# Shaping a nanobody against a FeoA-like domain

Our target is a ferrous iron transporter FeoA-like domain-containing protein from Actinomycetes, with this sequence: MNALSLAKAPIGQPLTLVRAEGTPESCRRLSALGIRRGAQVLLMHTTAGGGRVMQVAGSRIALDRSMLGKLFVEPAPCDDDLGGTAA

And here is the nanobody we start from: EVQLVESGGGVVQPGRSLRLSCAASGFSVSDDFMHWVRQAPGKGLEWIGNINPLGTTSYNPSLKSLVTISRDDSTNTLYLQMNSLRAEDTAIYYCARIAWDTKTGRFRRYWGKGTLVTVSS

A model of the two together, with the target as the first chain:
């Protein structure tokens, strides 16, 4: 419903991958990196080439702008409040 | 053990400035996104802004002209500078870290205890 392209998604907010477009080969390569439906991702920053670096499965991966446009996310249900471990 | 301890809160007159600190231990403040968030009494949480590992900041558009986030990697401390304070800025201010938790396969939020800022004449 509220899926966003990863190219447009907010940086610094946990997200869940809900859809990936592309060839089966490209989707297999992405899945090998942990980029698959249901994975939580976090966009870290943009790169000089219009891409973005994201954290997924504990690793940081750079994706170019074209690939970002083929990945769709929604906010992760990582607790609607600022919950988690509180002091 | 990850810990976040905010300080610098207190009572301040409208129109004045205040700098809050967040002392971190158990991780480097430059490893992950660090955020500032506030909660006014009886209200929901309001995101103020964040800073990424490269030092790039982003802010809530409604607060952007009033706040500045910075950090000092040598003291492992995150800062929030607030200017032109108003009564509506009265809130508990928290720093927060978002980091990958390998045990759960999810990102988790780690919070400080908060520091109270009261803007009052």
């Amino acid at each position: 419903m509220n899926a966003l392209s990863l190219a447009k998604a907010p940086i610094g907010q946990p997200l869940t991958l809900v859809r990936a477009e592309g060839t089966p080969e490209s989707c297999r390569r992405l899945s090998a990196l942990g980029i698959r439906r249901g994975a939580q991702v976090l966009l870290m920053h943009t790169t000089a080439g219009g891409g973005r670096v994201m954290q997924v499965a504990g690793s940081r991966i750079a994706l170019d702008r074209s690939m970002l446009g083929k990945l769709f996310v929604e906010p992760a249900p990582c607790d609607d409040d600022l919950g988690g471990t509180a002091a | 053990e990850v810990q976040l301890v905010e300080s610098g809160g207190g009572v301040v007159q409208p129109g004045r400035s205040l700098r809050l600190s967040c002392a971190a231990s158990g991780f480097s403040v430059s490893d992950d996104f660090m955020h500032w968030v506030r909660q006014a009494p009886g209200k929901g949480l309001e995101w103020i802004g964040n800073i990424n590992p490269l030092g790039t900041t982003s802010y809530n558009p409604s607060l952007k002209s009033l706040v500045t986030i910075s950090r000092d990697d040598s003291t492992n401390t995150l800062y929030l500078q607030m200017n032109s304070l108003r009564a509506e800025d009265t809130a508990i201010y928290y720093c927060a870290r978002i980091a990958w938790d390998t045990k759960t396969g999810r990102f988790r939020r780690y919070w400080g205890k908060g520091t109270l800022v009261t803007v009052s004449s």

Let's look at the site. The binder's F33, in CDR1, rests on target I11, G12 and M44, while CDR2 lies against target M44 and H45. From CDR3, the binder's F107 settles among target P14, Q40, V41, L42 and Q55. Nearby runs the target's acidic tail, including D79, D80 and D81.

Residues are numbered sequentially along each chain, with no antibody numbering scheme. Every structure and every verdict on binding here is computed rather than measured. Each variant is built on the best design so far, which we call the working design, and is compared with it.

## 1. T56->Y and R108->M

We begin with T56->Y in CDR2 and R108->M in CDR3, and predicted affinity is much lower. Neither original residue has a steady hold on the target, and the variant cannot be placed reliably, so the contacts don't explain the drop. We keep the starting design.

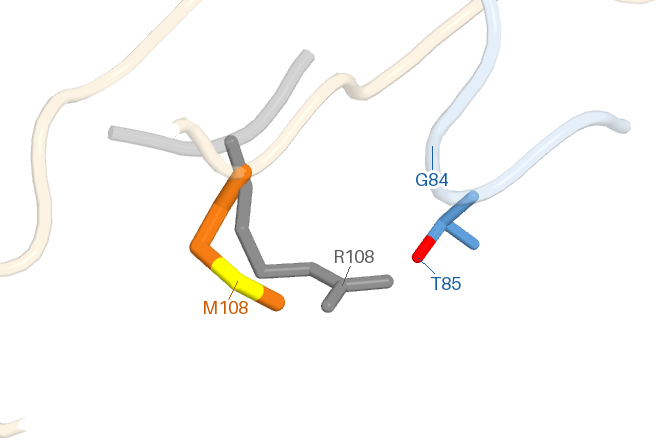
R108->M is overlaid on the earlier pose, with the old side chain gray, the new one orange, and target G84 and T85 blue. Dashes in these pictures mark polar contacts in a single prediction; only those that persist from model to model count as bonds in the text.

## 2. N50->H and R108->T

Pair N50->H in CDR2 with R108->T, and the variant ranks far lower. The binder's N50 only grazes target I11 and G12. A histidine ring may be too bulky beside that loop, but with an uncertain pose and a second replacement, that is conjecture.

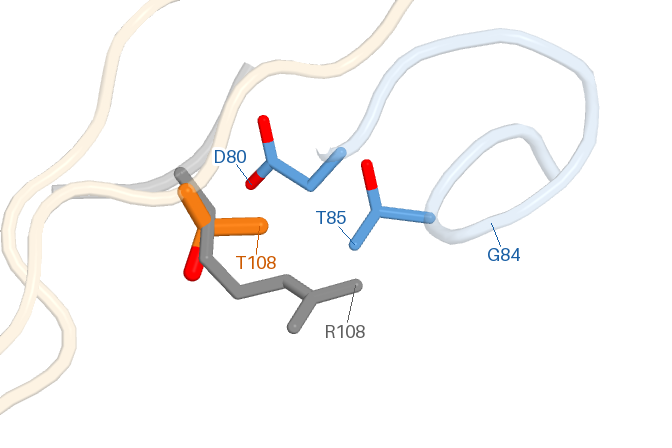
R108->T appears with target D80, G84 and T85.

## 3. D31->Y and F107->Q

Together, D31->Y in CDR1 and F107->Q in CDR3 are predicted to impair binding severely. No dependable complex emerges, so consider what was there before. The binder's D31 hydrogen-bonds to target R60 through its backbone, which tyrosine could in principle also do. F107 spreads its ring over target P14, V41 and L42, and a polar glutamine is plausibly a poor substitute on such a greasy surface.

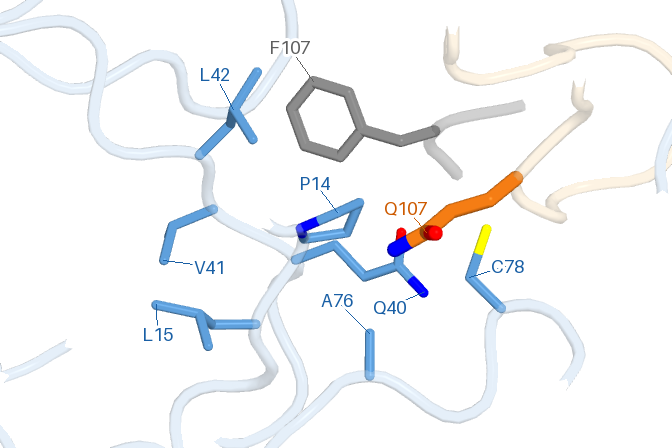
F107->Q is laid onto the earlier pose among target P14, Q40, V41 and L42.

## 4. W100->F, R106->S, R109->Q and Y110->H

With W100->F, R106->S, R109->Q and Y110->H, all in CDR3, the modelled interaction gets much weaker. In the working design, W100 leans on target A57 and G58, R106 lies against target Q40, and R109 skims the tail; Y110 has no steady partner. Removing two arginines near an acidic stretch could cost electrostatic attraction, although the variant's position is too uncertain to tell.

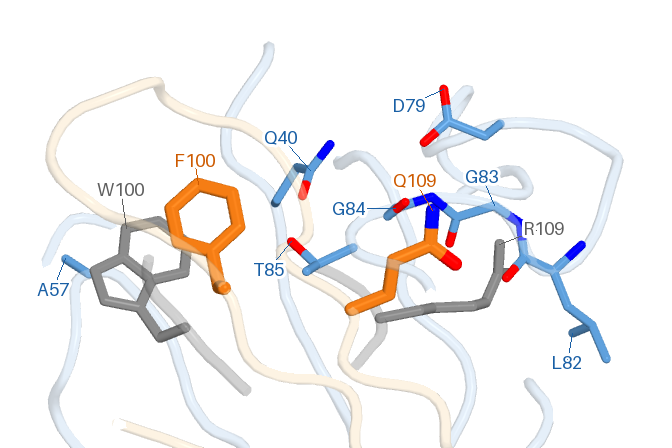
R109->Q and W100->F are superimposed on the earlier pose, with target Q40, A57, D79 and L82.

## 5. F107->W and Y110->R

Now take F107->W with Y110->R: predicted affinity falls sharply, and no clear binding mode remains. Tryptophan keeps binder position 107 aromatic, but its larger ring may not fit between target P14, Q40 and L42. The new charge at binder position 110 could also contribute.

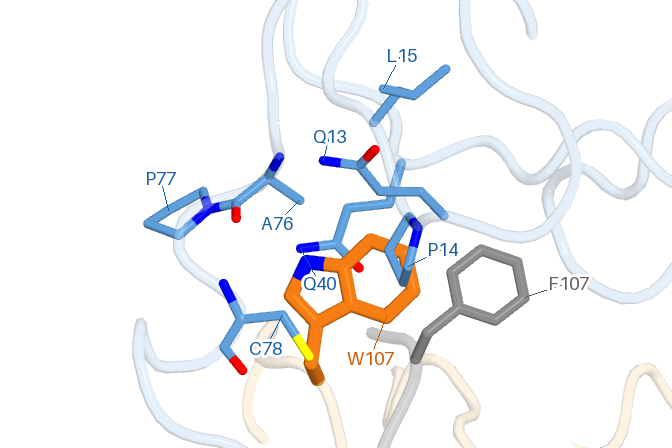
F107->W is set onto the earlier pose beside target P14, Q40, A76 and C78.

## 6. T56->I and I98->V

The combination of T56->I in CDR2 and I98->V in CDR3 leaves predicted affinity essentially unchanged. The new I56 reaches target H45, while V98 keeps target P14 and adds L42. The binder's H35 and N50 also engage the target loop at I11 and G12.

In exchange, binder D31 loses its hydrogen bond to target R60, and binder L54 leaves target H45. The gains and losses seem to cancel, so we stay with the starting design.

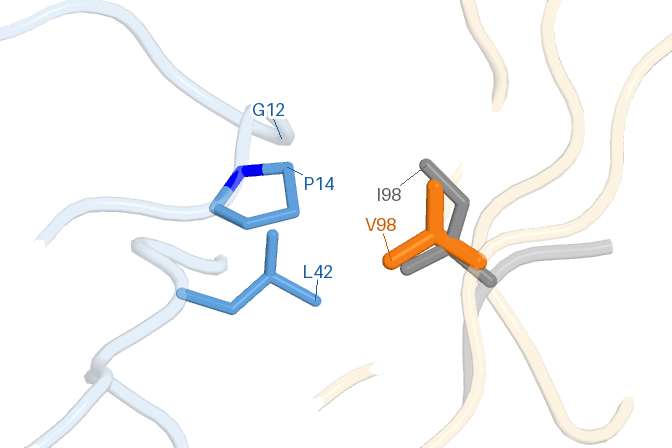
I98->V is shown with target G12, P14 and L42.

## 7. N52->M and L54->Q

The CDR2 replacements N52->M and L54->Q give a variant that ranks far lower. The binder's N52 hydrogen-bonds to the backbone of target M44, a job methionine's side chain cannot take over, and L54 rests against target H45. Losing that hydrogen bond is a reasonable suspect, but we have no trustworthy pose to check it against.

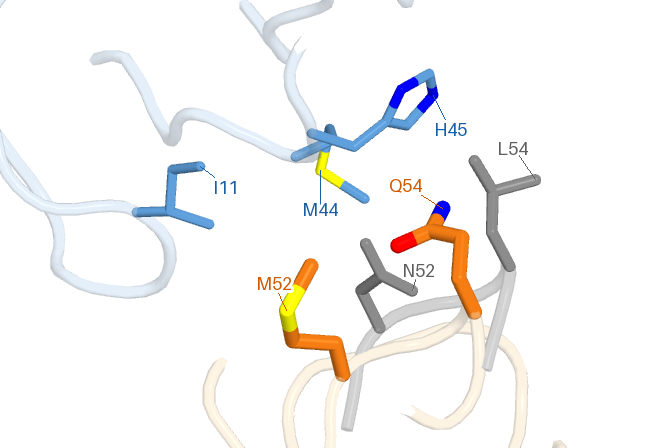
N52->M and L54->Q are drawn with target I11, M44 and H45.

## 8. F33->Y, N50->D, L54->E and R106->K

Across all three loops, F33->Y, N50->D, L54->E and R106->K make the modelled interaction far weaker, and its geometry is unresolved. The binder's F33 and N50 both face target I11 and G12. Burying a hydroxyl and a negative charge there may be costly, since both must shed water. We cannot separate that from the changes facing target H45 and Q40.

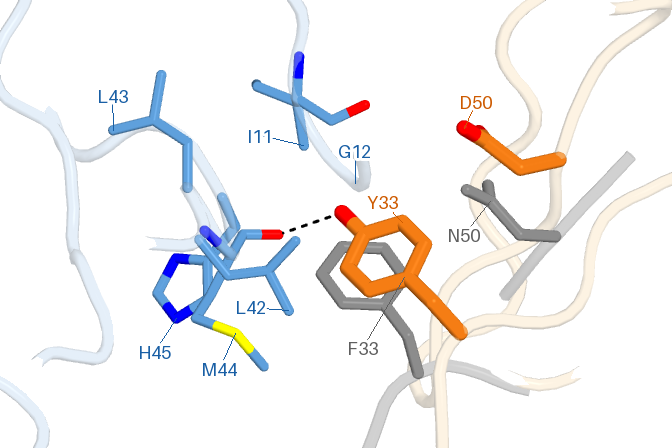
F33->Y and N50->D appear beside target I11, G12 and M44.

## 9. L54->E and S58->E

In CDR2, L54->E and S58->E are predicted to improve binding, and this becomes our working design. Where L54 pressed against target H45, E54 only brushes H45 and R60. E58 lightly touches target I11, whereas serine had no steady partner. Binder D31 also gives up its bond to target R60, and binder W111 leaves target L82.

So the contacts alone hardly explain the gain, though attraction between E54 and the target's positive R60 may help. Notice that L54->E was also in variant 8: a group's result is no verdict on each member.

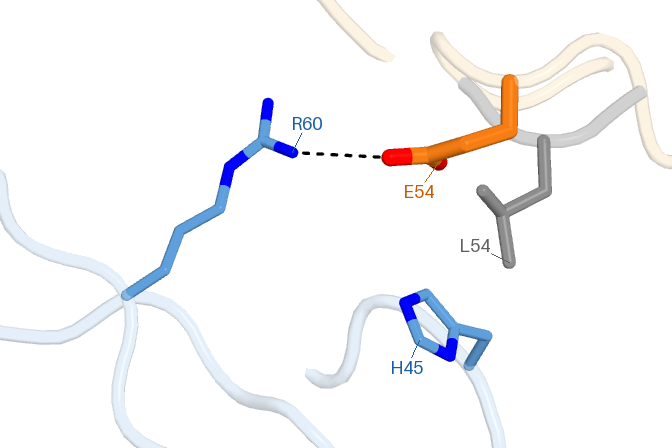
L54->E is shown with target H45 and R60.

## 10. F33->L, N50->V, R106->G and R109->Y

Predicted affinity is much lower with F33->L, N50->V, R106->G and R109->Y, and the variant finds no convincing pose. In our new working design, F33 covers target I11, G12, L42 and M44, with N50 close by. R106 touches target Q40 and hydrogen-bonds to the backbone of target P77, while R109 pairs backbone to backbone with target D79 and D81. These replacements may loosen both patches at once, by shrinking the cover on one and making the loop more flexible at the other.

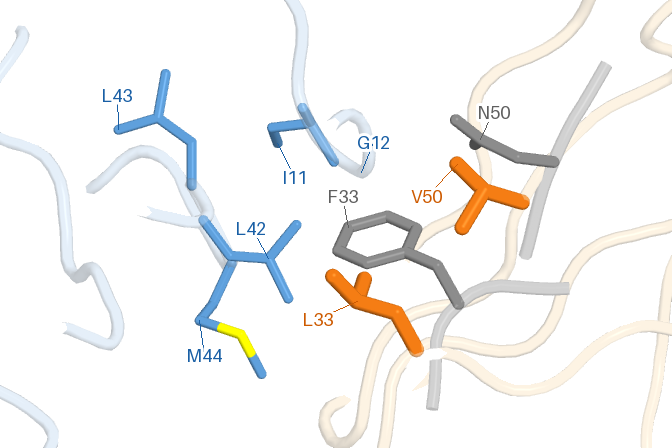
F33->L and N50->V are drawn with target I11, G12, L42 and M44.

## 11. F33->Y, F107->V, R109->G and Y110->K

Combine F33->Y, F107->V, R109->G and Y110->K, and the design ranks far lower. Its placement is uncertain, so we reason from the old contacts. Valine is probably too short to span target P14, Q40 and L42 as F107 does. Glycine could destabilize the backbone pairing at binder position 109, and the rings facing target M44 and D81 change as well.

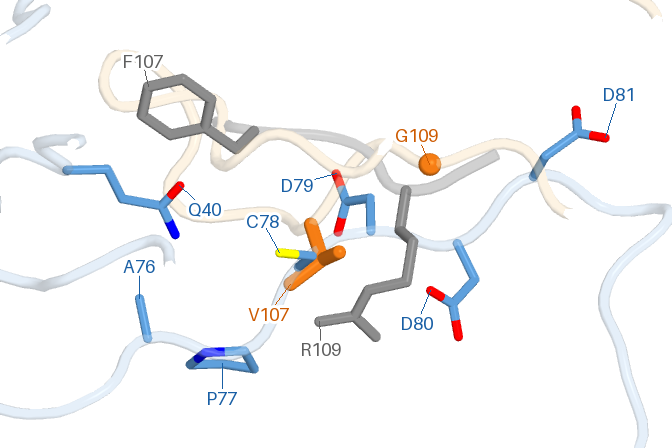
F107->V and R109->G are overlaid on the earlier pose, with target Q40 and A76 through D81.

## 12. T56->Y, W100->L, T104->K and R108->M

With T56->Y, W100->L, T104->K and R108->M, the modelled interaction gets much stronger, and we carry all four forward. Y56 now lies against target H45, plausibly because its ring reaches where threonine could not. L100 gives up tryptophan's contact with target A57 and G58 and just grazes Q40. M108 rests on target D79, as arginine did, and position 104 still has no steady partner.

The neighbours adjust too. Binder N50 hydrogen-bonds to the backbone of target I11, and binder E58 settles against that residue. The backbone hydrogen bond to target Q40 passes from binder F107 to G105, while R106 leaves target Q40 and F107 leaves target Q55.

Remember that T56->Y and R108->M ranked far lower in variant 1, so context matters. Perhaps the smaller L100 lets CDR3 reseat, but no variant tests that alone.

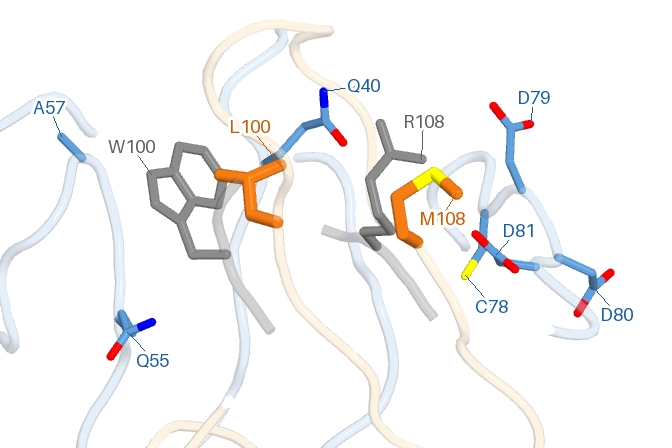
R108->M and W100->L appear with target Q40, Q55, A57 and D79.

## 13. I98->V and A99->S

At the base of CDR3, I98->V and A99->S give higher predicted affinity, and both join the working design. V98 touches target P14 just as isoleucine did, and position 99 has no steady contact before or after. That leaves the gain unexplained. Since I98->V was part of a neutral pair in variant 6, the serine or the changed surroundings may matter.

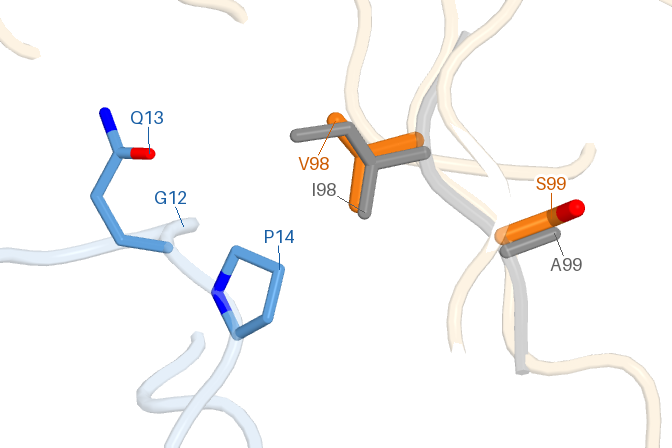
I98->V and A99->S are shown beside target G12, Q13 and P14.

## 14. H35->S, P53->E, E58->F and F107->W

The set H35->S, P53->E, E58->F and F107->W is predicted to impair binding greatly, leaving no reliable pose. Each replaces an interface residue: H35 hydrogen-bonds to the backbone of target G12, P53 sits on target M44, E58 on target I11, and F107 bridges target P14, Q40, L42, A76 and C78. Serine is probably too short for histidine's bond, and tryptophan may again be too large.

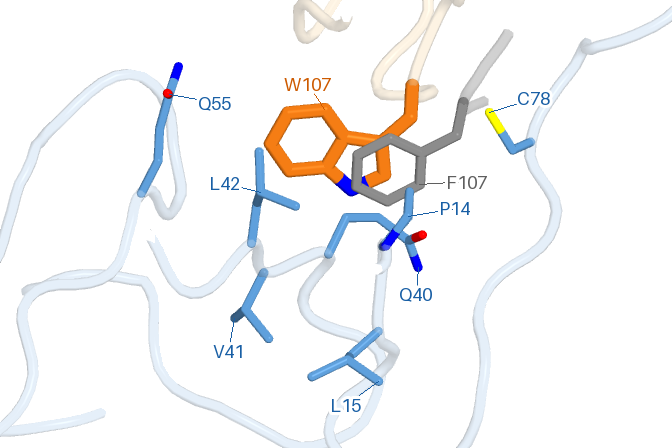
F107->W is drawn among target P14, Q40, L42 and C78.

## 15. F33->L and V98->D

After F33->L and V98->D, predicted affinity is far lower, and the complex is poorly defined. Leucine lacks the flat face that F33 offers target I11, G12, L43 and M44. Aspartate puts a charge where valine met the nonpolar ring of target P14. Either could account for the loss.

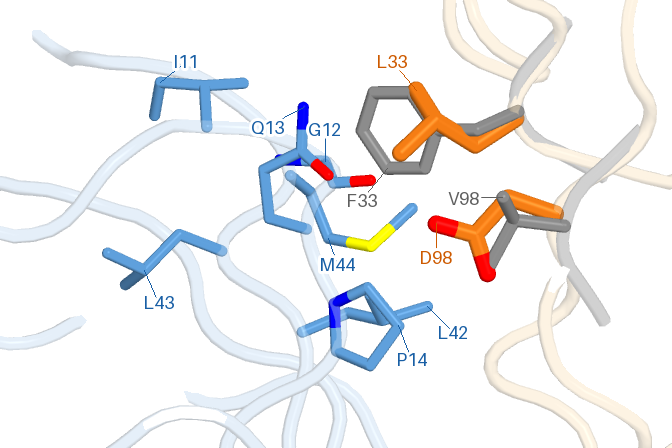
F33->L and V98->D are laid onto the earlier pose, with target I11, G12, P14 and M44.

## 16. V98->D and M108->R

Put V98->D alongside M108->R, and the variant ranks much lower. D98 makes only glancing contact with target G12, P14 and C78, while R108 stays against target D79 as methionine did. Binder H35 loses its bond to target G12, F107 comes off target Q40, and R109 loses its salt bridge to target D80. Aspartate, shared with variant 15, is the likelier cause, though it is never tested alone. We keep the working design.

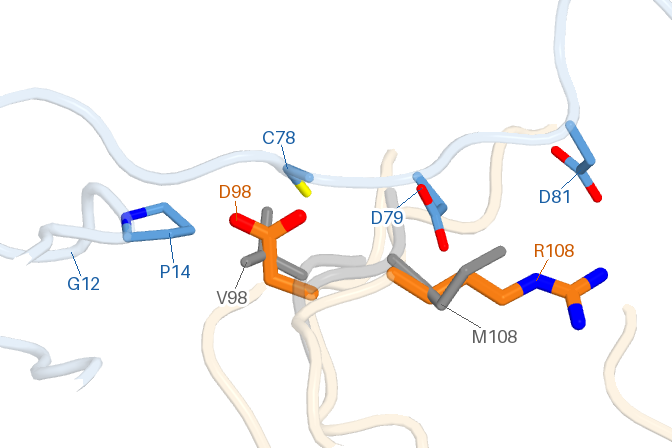
M108->R and V98->D appear with target G12, P14, C78 and D79.

## What this target wants

The best design overall is variant 13, which ranks far higher than the start. It carries L54->E, T56->Y, S58->E, I98->V, A99->S, W100->L, T104->K and R108->M.

Here is its sequence: EVQLVESGGGVVQPGRSLRLSCAASGFSVSDDFMHWVRQAPGKGLEWIGNINPEGYTEYNPSLKSLVTISRDDSTNTLYLQMNSLRAEDTAIYYCARVSLDTKKGRFMRYWGKGTLVTVSS

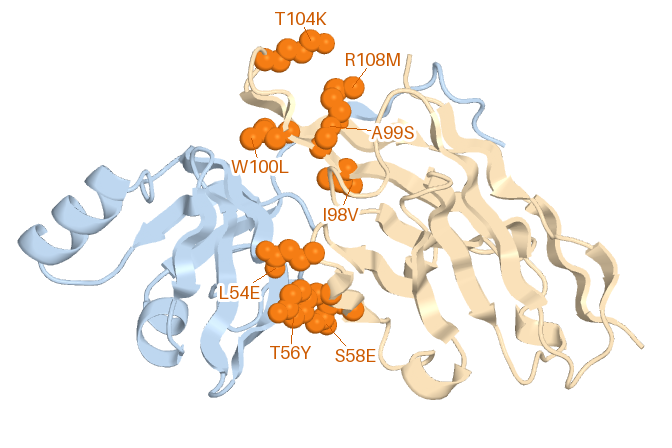
The whole final complex shows the target in pale blue and the binder in pale orange, with side chains that differ from the start as orange spheres.

So what should we take away? The predictions favor a nonpolar centre: binder F33 over target I11 and M44, F107 against target P14 and L42, and a small branched side chain such as V98 on target P14. Around it, they favor polar side chains that hydrogen-bond to the target's backbone, with binder H35, N50 and N52 meeting target G12, I11 and M44 respectively.

At the rim, the preferred model has an acidic E54 forming a salt bridge with target R60, an aromatic Y56 on target H45, and a leucine at binder position 100 against target Q40. Along the target's tail, binder F107 and R109 pair backbone to backbone with the acidic stretch, while the basic R106 and R109 form salt bridges with target D79 and D80.

The predictions argue against putting aspartate at binder position 98, replacing either of those phenylalanines, or removing the side chains that bond to the target's backbone and tail. Every variant changes several residues, so treat each single-position lesson as an inference, and be ready to retry a replacement once its neighbours have changed.